Student: Which surface of the target does this antibody Fv cover?

Tutor: The target is a catalase from Nitrospinaceae, possibly one domain of it. The Fv covers two strands, the turn joining them and a nearby N-terminal helix. All structures and outcomes here come from computation, not from experiment.

Student: The target sequence is: MELSEEEHRILAELRARDAEVRAHEQAHLAAAGPYANGAPTYEYQTGPDGKQYAVGGEVSIDTSPVPGDPQATARKAQAIKRAALAPRDPSAQDRKVAGQAAQLEAQARQEVQAEKAEEKKEAAESQNNSSPAEAGDASTSNSDSPSESGQDAPFAKRVTDSFKPASIASGNLLDIIS

The starting Fv is: VH: QVQLKESGPGLVAPSQSLSITCTVSGFSLTSYNVNWVRQPPGKGLEWLGMILRDGSAAYNSALKSRLSISKDNSKSQVFLKMNSLHTDDTARYYCARARMNELEYWGQGTTLTVSS VL: DIQMTQSPASLSASVGETVTITCRASGNIKKWVAWYQQKQGKSPQLLVYYASSLRDGVPSRFSGSGSGTQYSLKINSLQPEDFGSYYCQHTFTTKSTFGGGTKLEIK

Here is the predicted structure of the unmutated complex.
């Protein structure tokens, strides 16, 4: 079965695309490290020779925040951003994931700063406790301090909500879309 | 000479299962992919899935939970199975041989009616 | 999954006229489009593959074109045997889809 000149051109384009797709997804996989949820998955086109050629692909990446640990969430978000931009020519979806990771990083860092500010406040109050005869007008209890991750901590909740709609059950997908 | 011919039960009750056989001649199932397509009366074409020459299958995402496509290369037969039939599954069912995913050769189709 | 939106759904035309049927893909399918003709009571028949390549035996009055997400089938100088239904199909991946079809009727 001899291929026509047009079929030879189609085959050459499919081979070039296959190599590009595989290299792109391998770059994501290598940079994602522990946050990749498995090997790349590919979509295929059948060539005029009857063989399958990759025409699209993706690496599944865990984009969920680290519960209760905004410093770890910030580090993870930075790693995801690097992984999304690792290929030579990041796709529009790759750039979208990188932008979402940058937003997650920023929000996690704001939560870290809020925790540091609260620790400073508590340390200052502890240093002042050597004076038990305080002017007893410190009214108001701050009794709802035990607000857990379920409370509206604005930054942690917004980060979670912002990622939920973009995340599919296991996280965002990185791929080549031309 | 390339030929495909579908063979099925014709009439099936709702909630039961469908089994249609596509018998091919003039080519090897190890060299070409075969697709299944259906057409409800008076309506358009709906791709159901395919069996690749290596024996793997791909399915229409909306129907995947109910579909199974398999083949027997030595008998030159491709099988479509569909579970949990509804009256909406009433259609003419075609098998077709693909080259670069375009469907070059079609069977005549076989009609399935899903009715009580 | 990539969806194909075909228009018009129906079209009336006279013998000798030129008609154009269009399909829009929900994503870039890089010319991987096939076109089919189905006459009443018959199986579909492939006319065009890879956007613009005519199947052997298809009259030259049929032509396909397009790129990216927009594709067209043009029929010049309609003949009586051209009336029937037409479908586009993306062939870009193994999970393909058909357009909704266009019924071409004689006026």
């Amino acid at each position: 079965m001899e291929l026509s000149e047009e079929e030879h051109r189609i085959l050459a384009e499919l081979r070039a695309r296959d190599a590009e797709v595989r290299a792109h997804e391998q770059a994501h996989l290598a940079a994602a490290g522990p946050y990749a949820n498995g090997a790349p998955t590919y979509e295929y086109q059948t060539g005029p020779d009857g063989k399958q050629y990759a025409v699209g692909g993706e690496v599944s990446i865990d984009t969920s925040p680290v519960p209760g640990d905004p410093q770890a969430t910030a580090r993870k978000a930075q790693a995801i951003k690097r992984a999304a931009l690792a290929p030579r020519d990041p796709s529009a979806q790759d750039r979208k994931v990188a932008g979402q990771a940058a937003q997650l990083e920023a929000q996690a860092r704001q939560e870290v700063q809020a925790e540091k500010a609260e620790e400073k406040k508590e340390a200052a109050e502890s240093q002042n406790n050597s004076s038990p005869a305080e002017a007893g007008d410190a009214s108001t209890s701050n009794s709802d301090s035990p607000s857990e991750s379920g409370q509206d901590a604005p930054f942690a909740k917004r980060v979670t909500d912002s990622f939920k709609p973009a995340s599919i059950a296991s996280g965002n997908l990185l791929d080549i879309i031309s | 000479q390339v030929q495909l011919k579908e063979s099925g039960p014709g009439l099936v009750a709702p909630s039961q299962s469908l089994s249609i056989t596509c018998t091919v001649s003039g080519f090897s199932l190890t060299s070409y992919n075969v697709n299944w397509v259906r057409q409800p009366p008076g309506k358009g074409l709906e791709w159901l899935g395919m069996i690749l020459r290596d024996g793997s299958a791909a399915y229409n995402s909306a129907l995947k939970s109910r579909l199974s496509i398999s083949k027997d290369n030595s008998k030159s037969q491709v099988f479509l199975k569909m579970n949990s039939l509804h009256t909406d599954d009433t259609a003419r069912y075609y098998c077709a041989r693909a080259r670069m995913n375009e469907l070059e050769y079609w069977g005549q189709g076989t009609t399935l009616t899903v009715s009580s | 999954d990539i969806q194909m939106t075909q228009s018009p759904a129906s079209l009336s035309a006279s013998v000798g006229e030129t008609v154009t049927i269009t399909c829009r893909a929900s994503g870039n399918i890089k010319k991987w489009v096939a076109w089919y003709q189905q006459k009443q009571g018959k199986s579909p028949q492939l006319l065009v593959y890879y956007a613009s390549s005519l199947r052997d035996g298809v009259p030259s009055r049929f032509s396909g074109s397009g790129s990216g997400t927009q594709y067209s089938l043009k029929i010049n100088s309609l003949q009586p045997e051209d009336f029937g239904s037409y479908y586009c199909q993306h062939t870009f991946t193994t999970k393909s889809t058909f357009g909704g079809g266009t019924k071409l009727e004689i006026k």

Tutor: Numbering is sequential along each chain. HC and LC mark the binder's heavy and light chains, and unprefixed residues are the target's. The reference is the best design so far, initially this Fv.

Student: What does LC W32->V/F92->G do?

Tutor: It scores far below the reference. LC W32 originally rests against I10 and Q45, and the LC F92 backbone hydrogen-bonds to Q45. The variant has no reliable pose, so lost aromatic packing is only a possible cause.

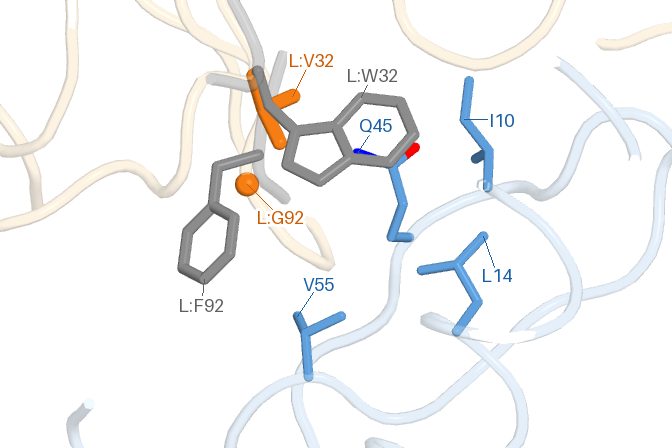
LC W32->V/F92->G is laid onto the earlier pose, with old side chains gray, new ones orange, and target I10, L14, Q45 and V55 blue. Throughout, dashed lines are the polar contacts of just the one model drawn; the text follows the consensus of the predictions, so the two can differ.

Student: And HC Y32->W/L52->S?

Tutor: That pair scores below the reference, where HC Y32 grazes M1 and HC L52 lies against Q52. Serine may offer too little packing surface, but the new placement is uncertain.

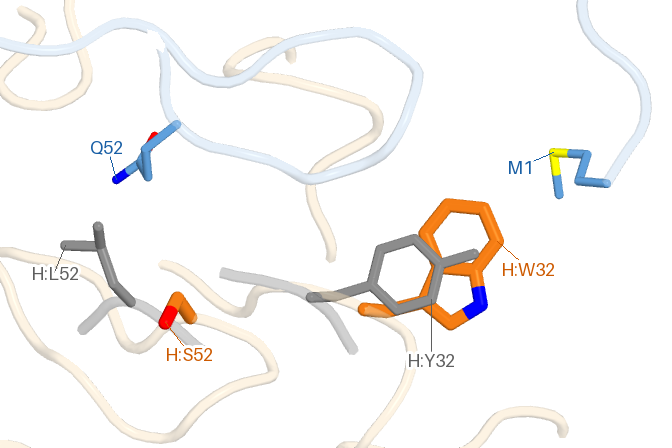
HC Y32->W/L52->S appears with target M1 and Q52.

Student: What about LC W32->F alone?

Tutor: It scores far below the reference and yields no trustworthy pose. Phenylalanine is still aromatic, so the surface around I10 and Q45 seems to need tryptophan's larger ring system.

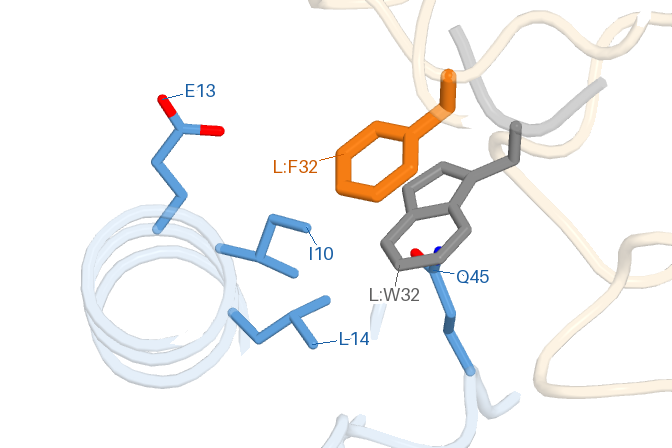
LC W32->F is shown beside target I10, E13, L14 and Q45.

Student: How does HC R99->L with LC F92->L/T94->L fare?

Tutor: Far below the reference. HC R99 forms a salt bridge with E7, which leucine cannot do. LC F92 and LC T94 bond through their backbones to Q45 and Y44. Without a dependable new pose, the fate of those bonds is unknown.

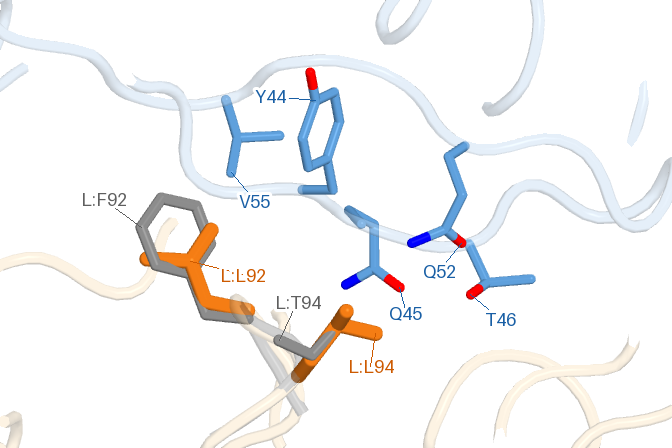
LC F92->L/T94->L is laid onto the earlier pose near target Y44, Q45 and T46.

Student: What happens with LC Y50->I?

Tutor: This variant scores above the reference and replaces it. Tyrosine leans on I10, whereas isoleucine only brushes E6 and I10. Elsewhere, LC T94 gains a hydrogen bond to the Y44 backbone. The smaller side chain may let the light chain settle better against the strand.

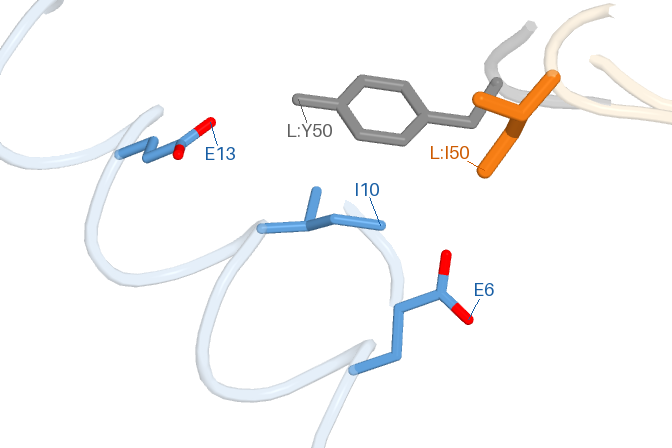
LC Y50->I appears with target E6, I10 and E13.

Student: And HC M100->Q with LC I50->N?

Tutor: Together they score far below the reference. HC M100 covers T46, G47 and P48, and LC I50 lightly meets the helix. Both become polar, which may suit these spots poorly, though no credible pose shows how.

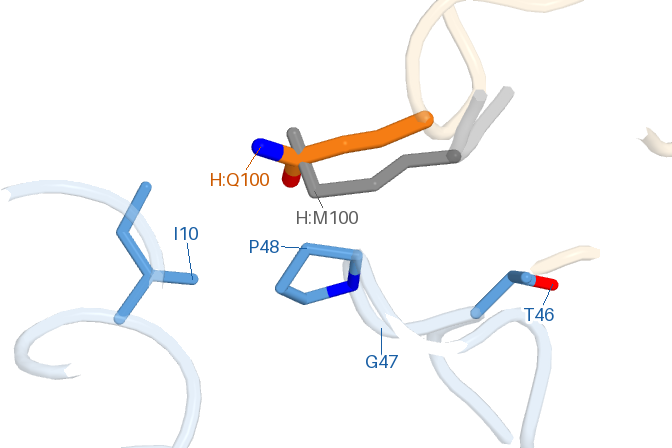
HC M100->Q is shown near target T46, G47 and P48.

Student: What does HC R53->W give?

Tutor: A variant scoring far below the reference. Arginine hydrogen-bonds to the D49 backbone and contacts G50. The new pose is unresolved, but a rigid ring plausibly fits this turn less well than a flexible hydrogen-bond donor.

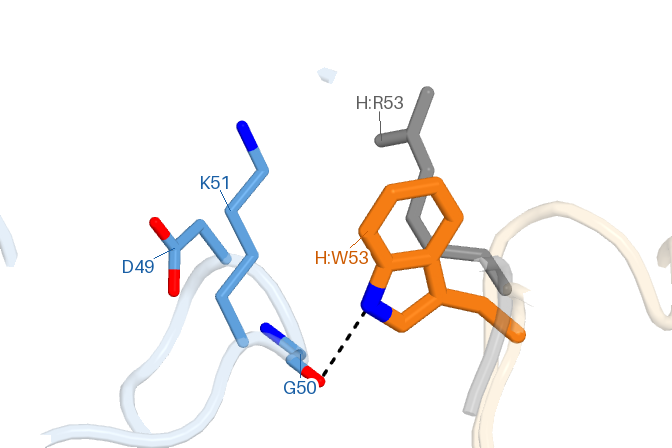
HC R53->W appears beside target D49, G50 and K51.

Student: How about HC L52->F with LC T94->N?

Tutor: It scores above the reference, and both edits carry forward. Leucine sits against Q52, while phenylalanine only skims T46 and Q52. Asparagine gives up threonine's bonds to Y44, keeps those to T46 and Q52, and adds packing against Q45 and a bond to the T46 backbone. The LC T91 and LC T93 backbones gain bonds to Q45, although HC N101 loses one to T46. Better bonding along the strand may explain the gain, but neither edit is isolated.

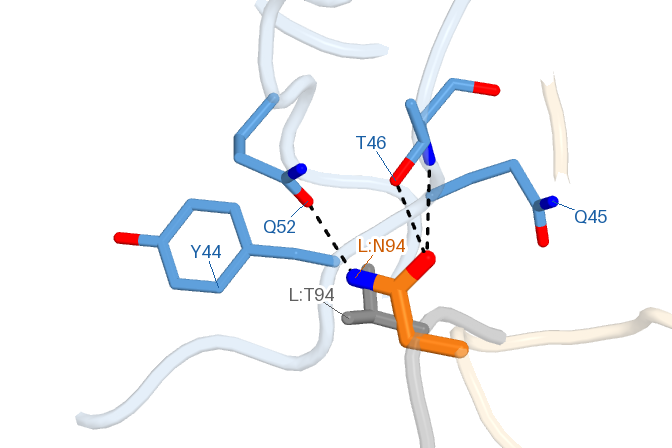
LC T94->N is shown with target Y44, Q45, T46 and Q52.

Student: And LC V33->S/T93->L/N94->T?

Tutor: This scores above the reference and takes its place. LC position 33 has no stable target contact either way. LC L93 keeps threonine's contacts with E43 and Q45, adds packing against Y44, and bonds backbone to backbone with T46. The restored LC T94 trades asparagine's hydrogen bonds for packing against Y44 and Q52. HC F52 and HC N101 now press on T46, and LC K30 on L173. The edits together seem to improve the fit along the strand.

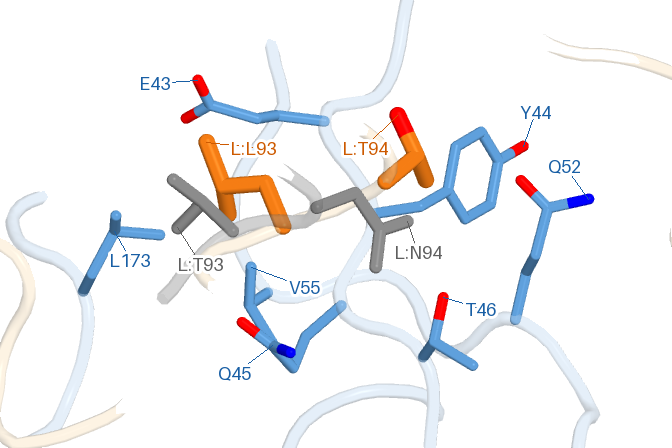
LC T93->L/N94->T appears with target E43, Y44, Q45, T46 and Q52.

Student: What comes of HC R53->S with LC I50->Y?

Tutor: The pair scores below the reference. Serine loses arginine's contacts with D49, G50 and K51, and HC N33 lets go of G50. Tyrosine exchanges isoleucine's contacts with E6 and I177 for I10 and a hydrogen bond to E13. Gains on the helix apparently fail to offset losses at the turn.

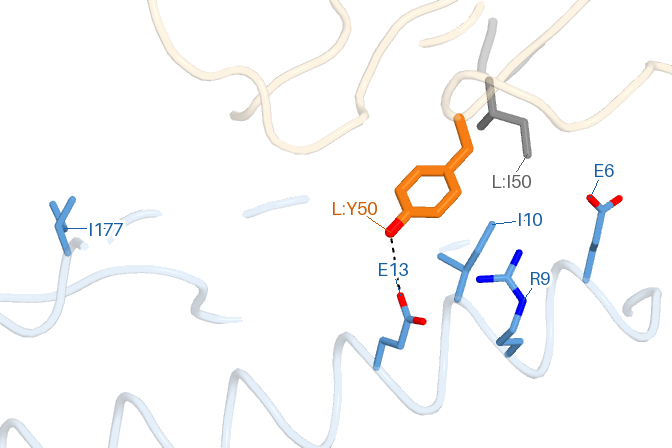
LC I50->Y is shown among target E6, I10, E13 and I177.

Student: And HC R99->W with LC L93->W?

Tutor: That scores far below the reference, and the Fv docks differently. HC W99 meets R17 and V55 in place of arginine's partners, E2 and E7. LC W93 lies against I10 and E13, away from the strand that leucine holds. The original arrangement may not accommodate the added bulk or the lost charge.

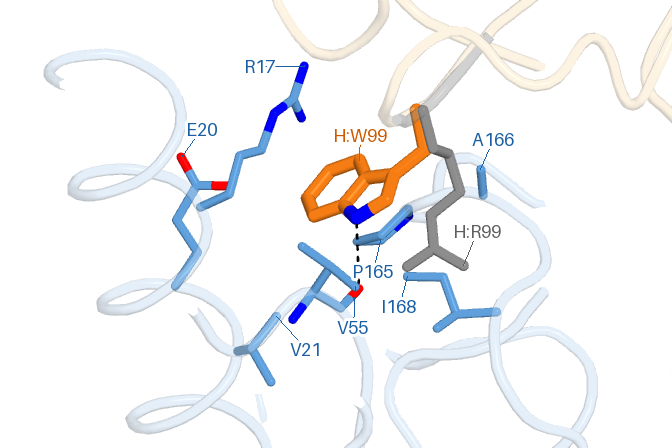
HC R99->W appears near target R17 and V55, with the old binder laid onto the new pose.

Student: What about HC F52->T/M100->Y with LC K31->Y?

Tutor: These score far below the reference. Threonine loses phenylalanine's packing against T46 and hardly reaches Q52, while HC Y100 still covers G47 and P48 and adds T46. LC Y31 contacts I10 and E13 instead of lysine's I177 and S178. Losses at the strands and the C-terminal tail could both contribute.

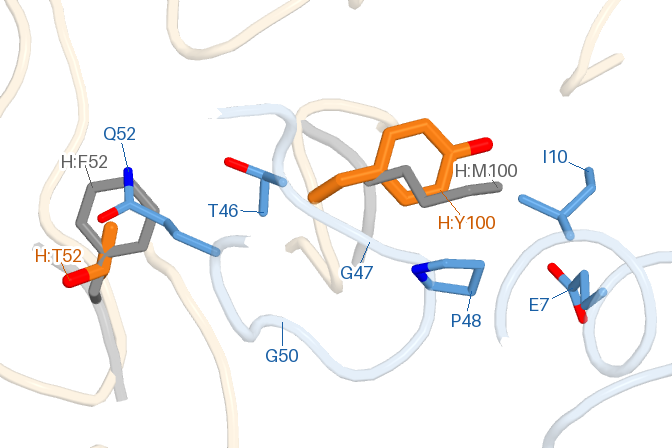
HC F52->T/M100->Y is shown with target T46, G47, P48 and Q52.

Student: How does HC Y32->D/N33->P/R53->H compare?

Tutor: It scores far below the reference. Aspartate loses tyrosine's contact with M1. Proline still touches G50 and histidine K51, but the hydrogen bonds to the G50 and D49 backbones vanish, as do light-chain bonds to D175 and S178. This suggests that the turn needs donors as well as packing.

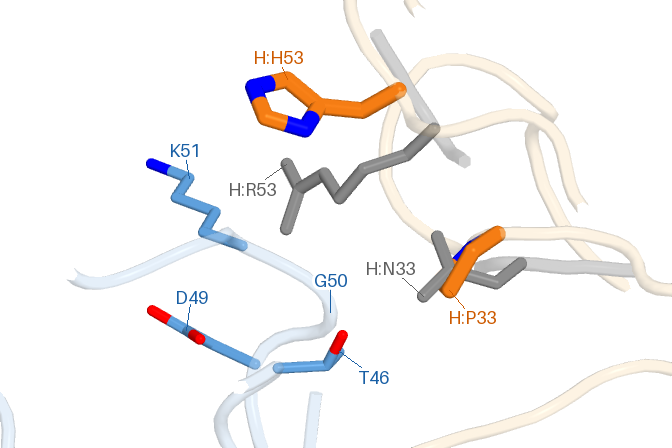
HC N33->P/R53->H appears beside target D49, G50 and K51.

Student: And HC Y32->R with LC I50->V/L93->G?

Tutor: This variant scores below the reference. Arginine swaps the M1 contact for a bond to the P48 backbone, and valine keeps I177 but shifts from E6 to I10. Of leucine's contacts, glycine retains only the backbone bond to Q45. A looser hold on the strand is a plausible cause, though HC N33 also loses G50.

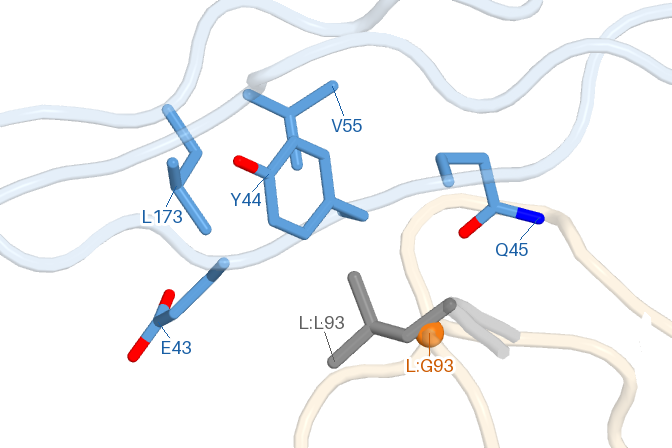
LC L93->G is shown with target E43, Y44 and Q45.

Student: What does HC R99->F with LC K31->R do?

Tutor: It scores far below the reference, with no convincing pose. Phenylalanine cannot reproduce arginine's bonds to E2 and E7. Whether LC R31 keeps lysine's contacts with I177 and S178 is unknown.

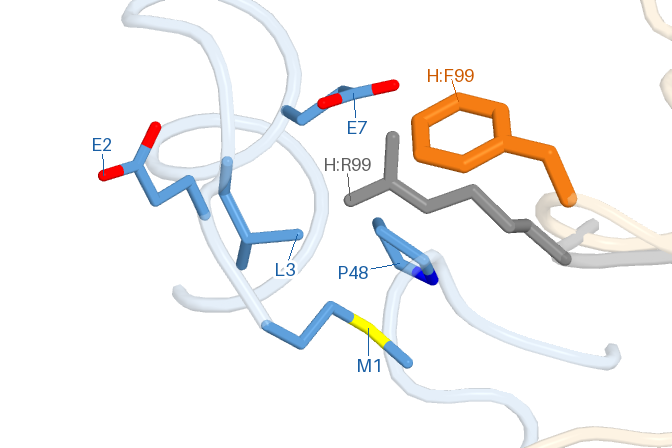
HC R99->F is laid onto the earlier pose near target E2, E7 and P48.

Student: And LC K31->I by itself?

Tutor: On its own it scores far below the reference. Lysine lies along I177 and bonds to the S178 backbone, whereas isoleucine meets only I176. LC K30 also loses L173 and its salt bridge to D175, and LC W32 loses I177. The lysine therefore seems to help hold the whole tail in place.

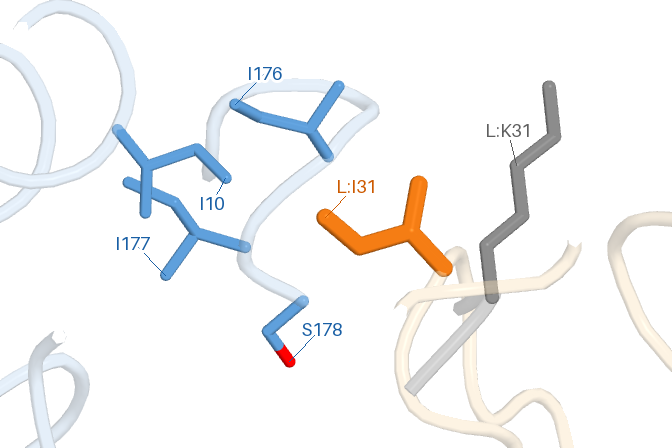
LC K31->I appears with target I176, I177 and S178.

Student: Which design is best overall?

Tutor: The one carrying HC L52->F and LC V33->S/Y50->I/T93->L. It scores far above the starting Fv, and its interface is predicted with moderate confidence.

Its sequence is: VH: QVQLKESGPGLVAPSQSLSITCTVSGFSLTSYNVNWVRQPPGKGLEWLGMIFRDGSAAYNSALKSRLSISKDNSKSQVFLKMNSLHTDDTARYYCARARMNELEYWGQGTTLTVSS VL: DIQMTQSPASLSASVGETVTITCRASGNIKKWSAWYQQKQGKSPQLLVYIASSLRDGVPSRFSGSGSGTQYSLKINSLQPEDFGSYYCQHTFLTKSTFGGGTKLEIK

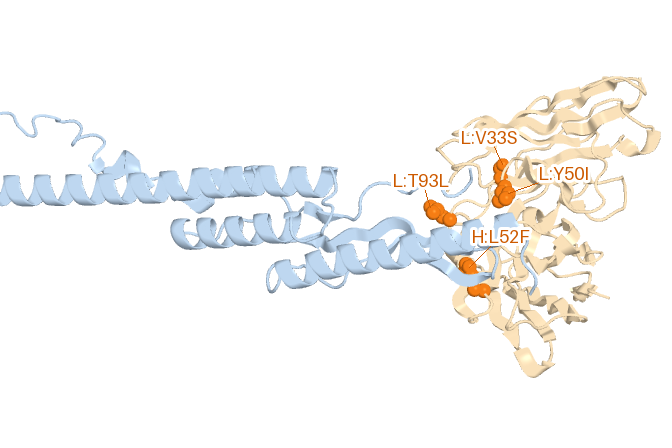
The whole final complex shows the target in pale blue, the binder in pale orange, and side chains that differ from the start as orange spheres.

Student: What does this target want from a binder?

Tutor: The predictions favor backbone hydrogen bonds from LC positions 91 and 93 to the strand at Q45 and T46, with packing from LC L93, LC T94 and HC F52. At the turn, they favor the donors HC N33 and HC R53 beside nonpolar HC M100. On the helix, they favor positive HC R99 opposite E7, tryptophan at LC 32, and isoleucine over tyrosine at LC 50, while LC K30 and LC K31 hold the tail.

Single edits argue against shrinking LC W32, putting tryptophan at HC 53 or putting isoleucine at LC 31. Hydrophobic replacements for HC R99, and glycine or tryptophan at LC 93, also look best avoided, though that evidence comes only from combined edits.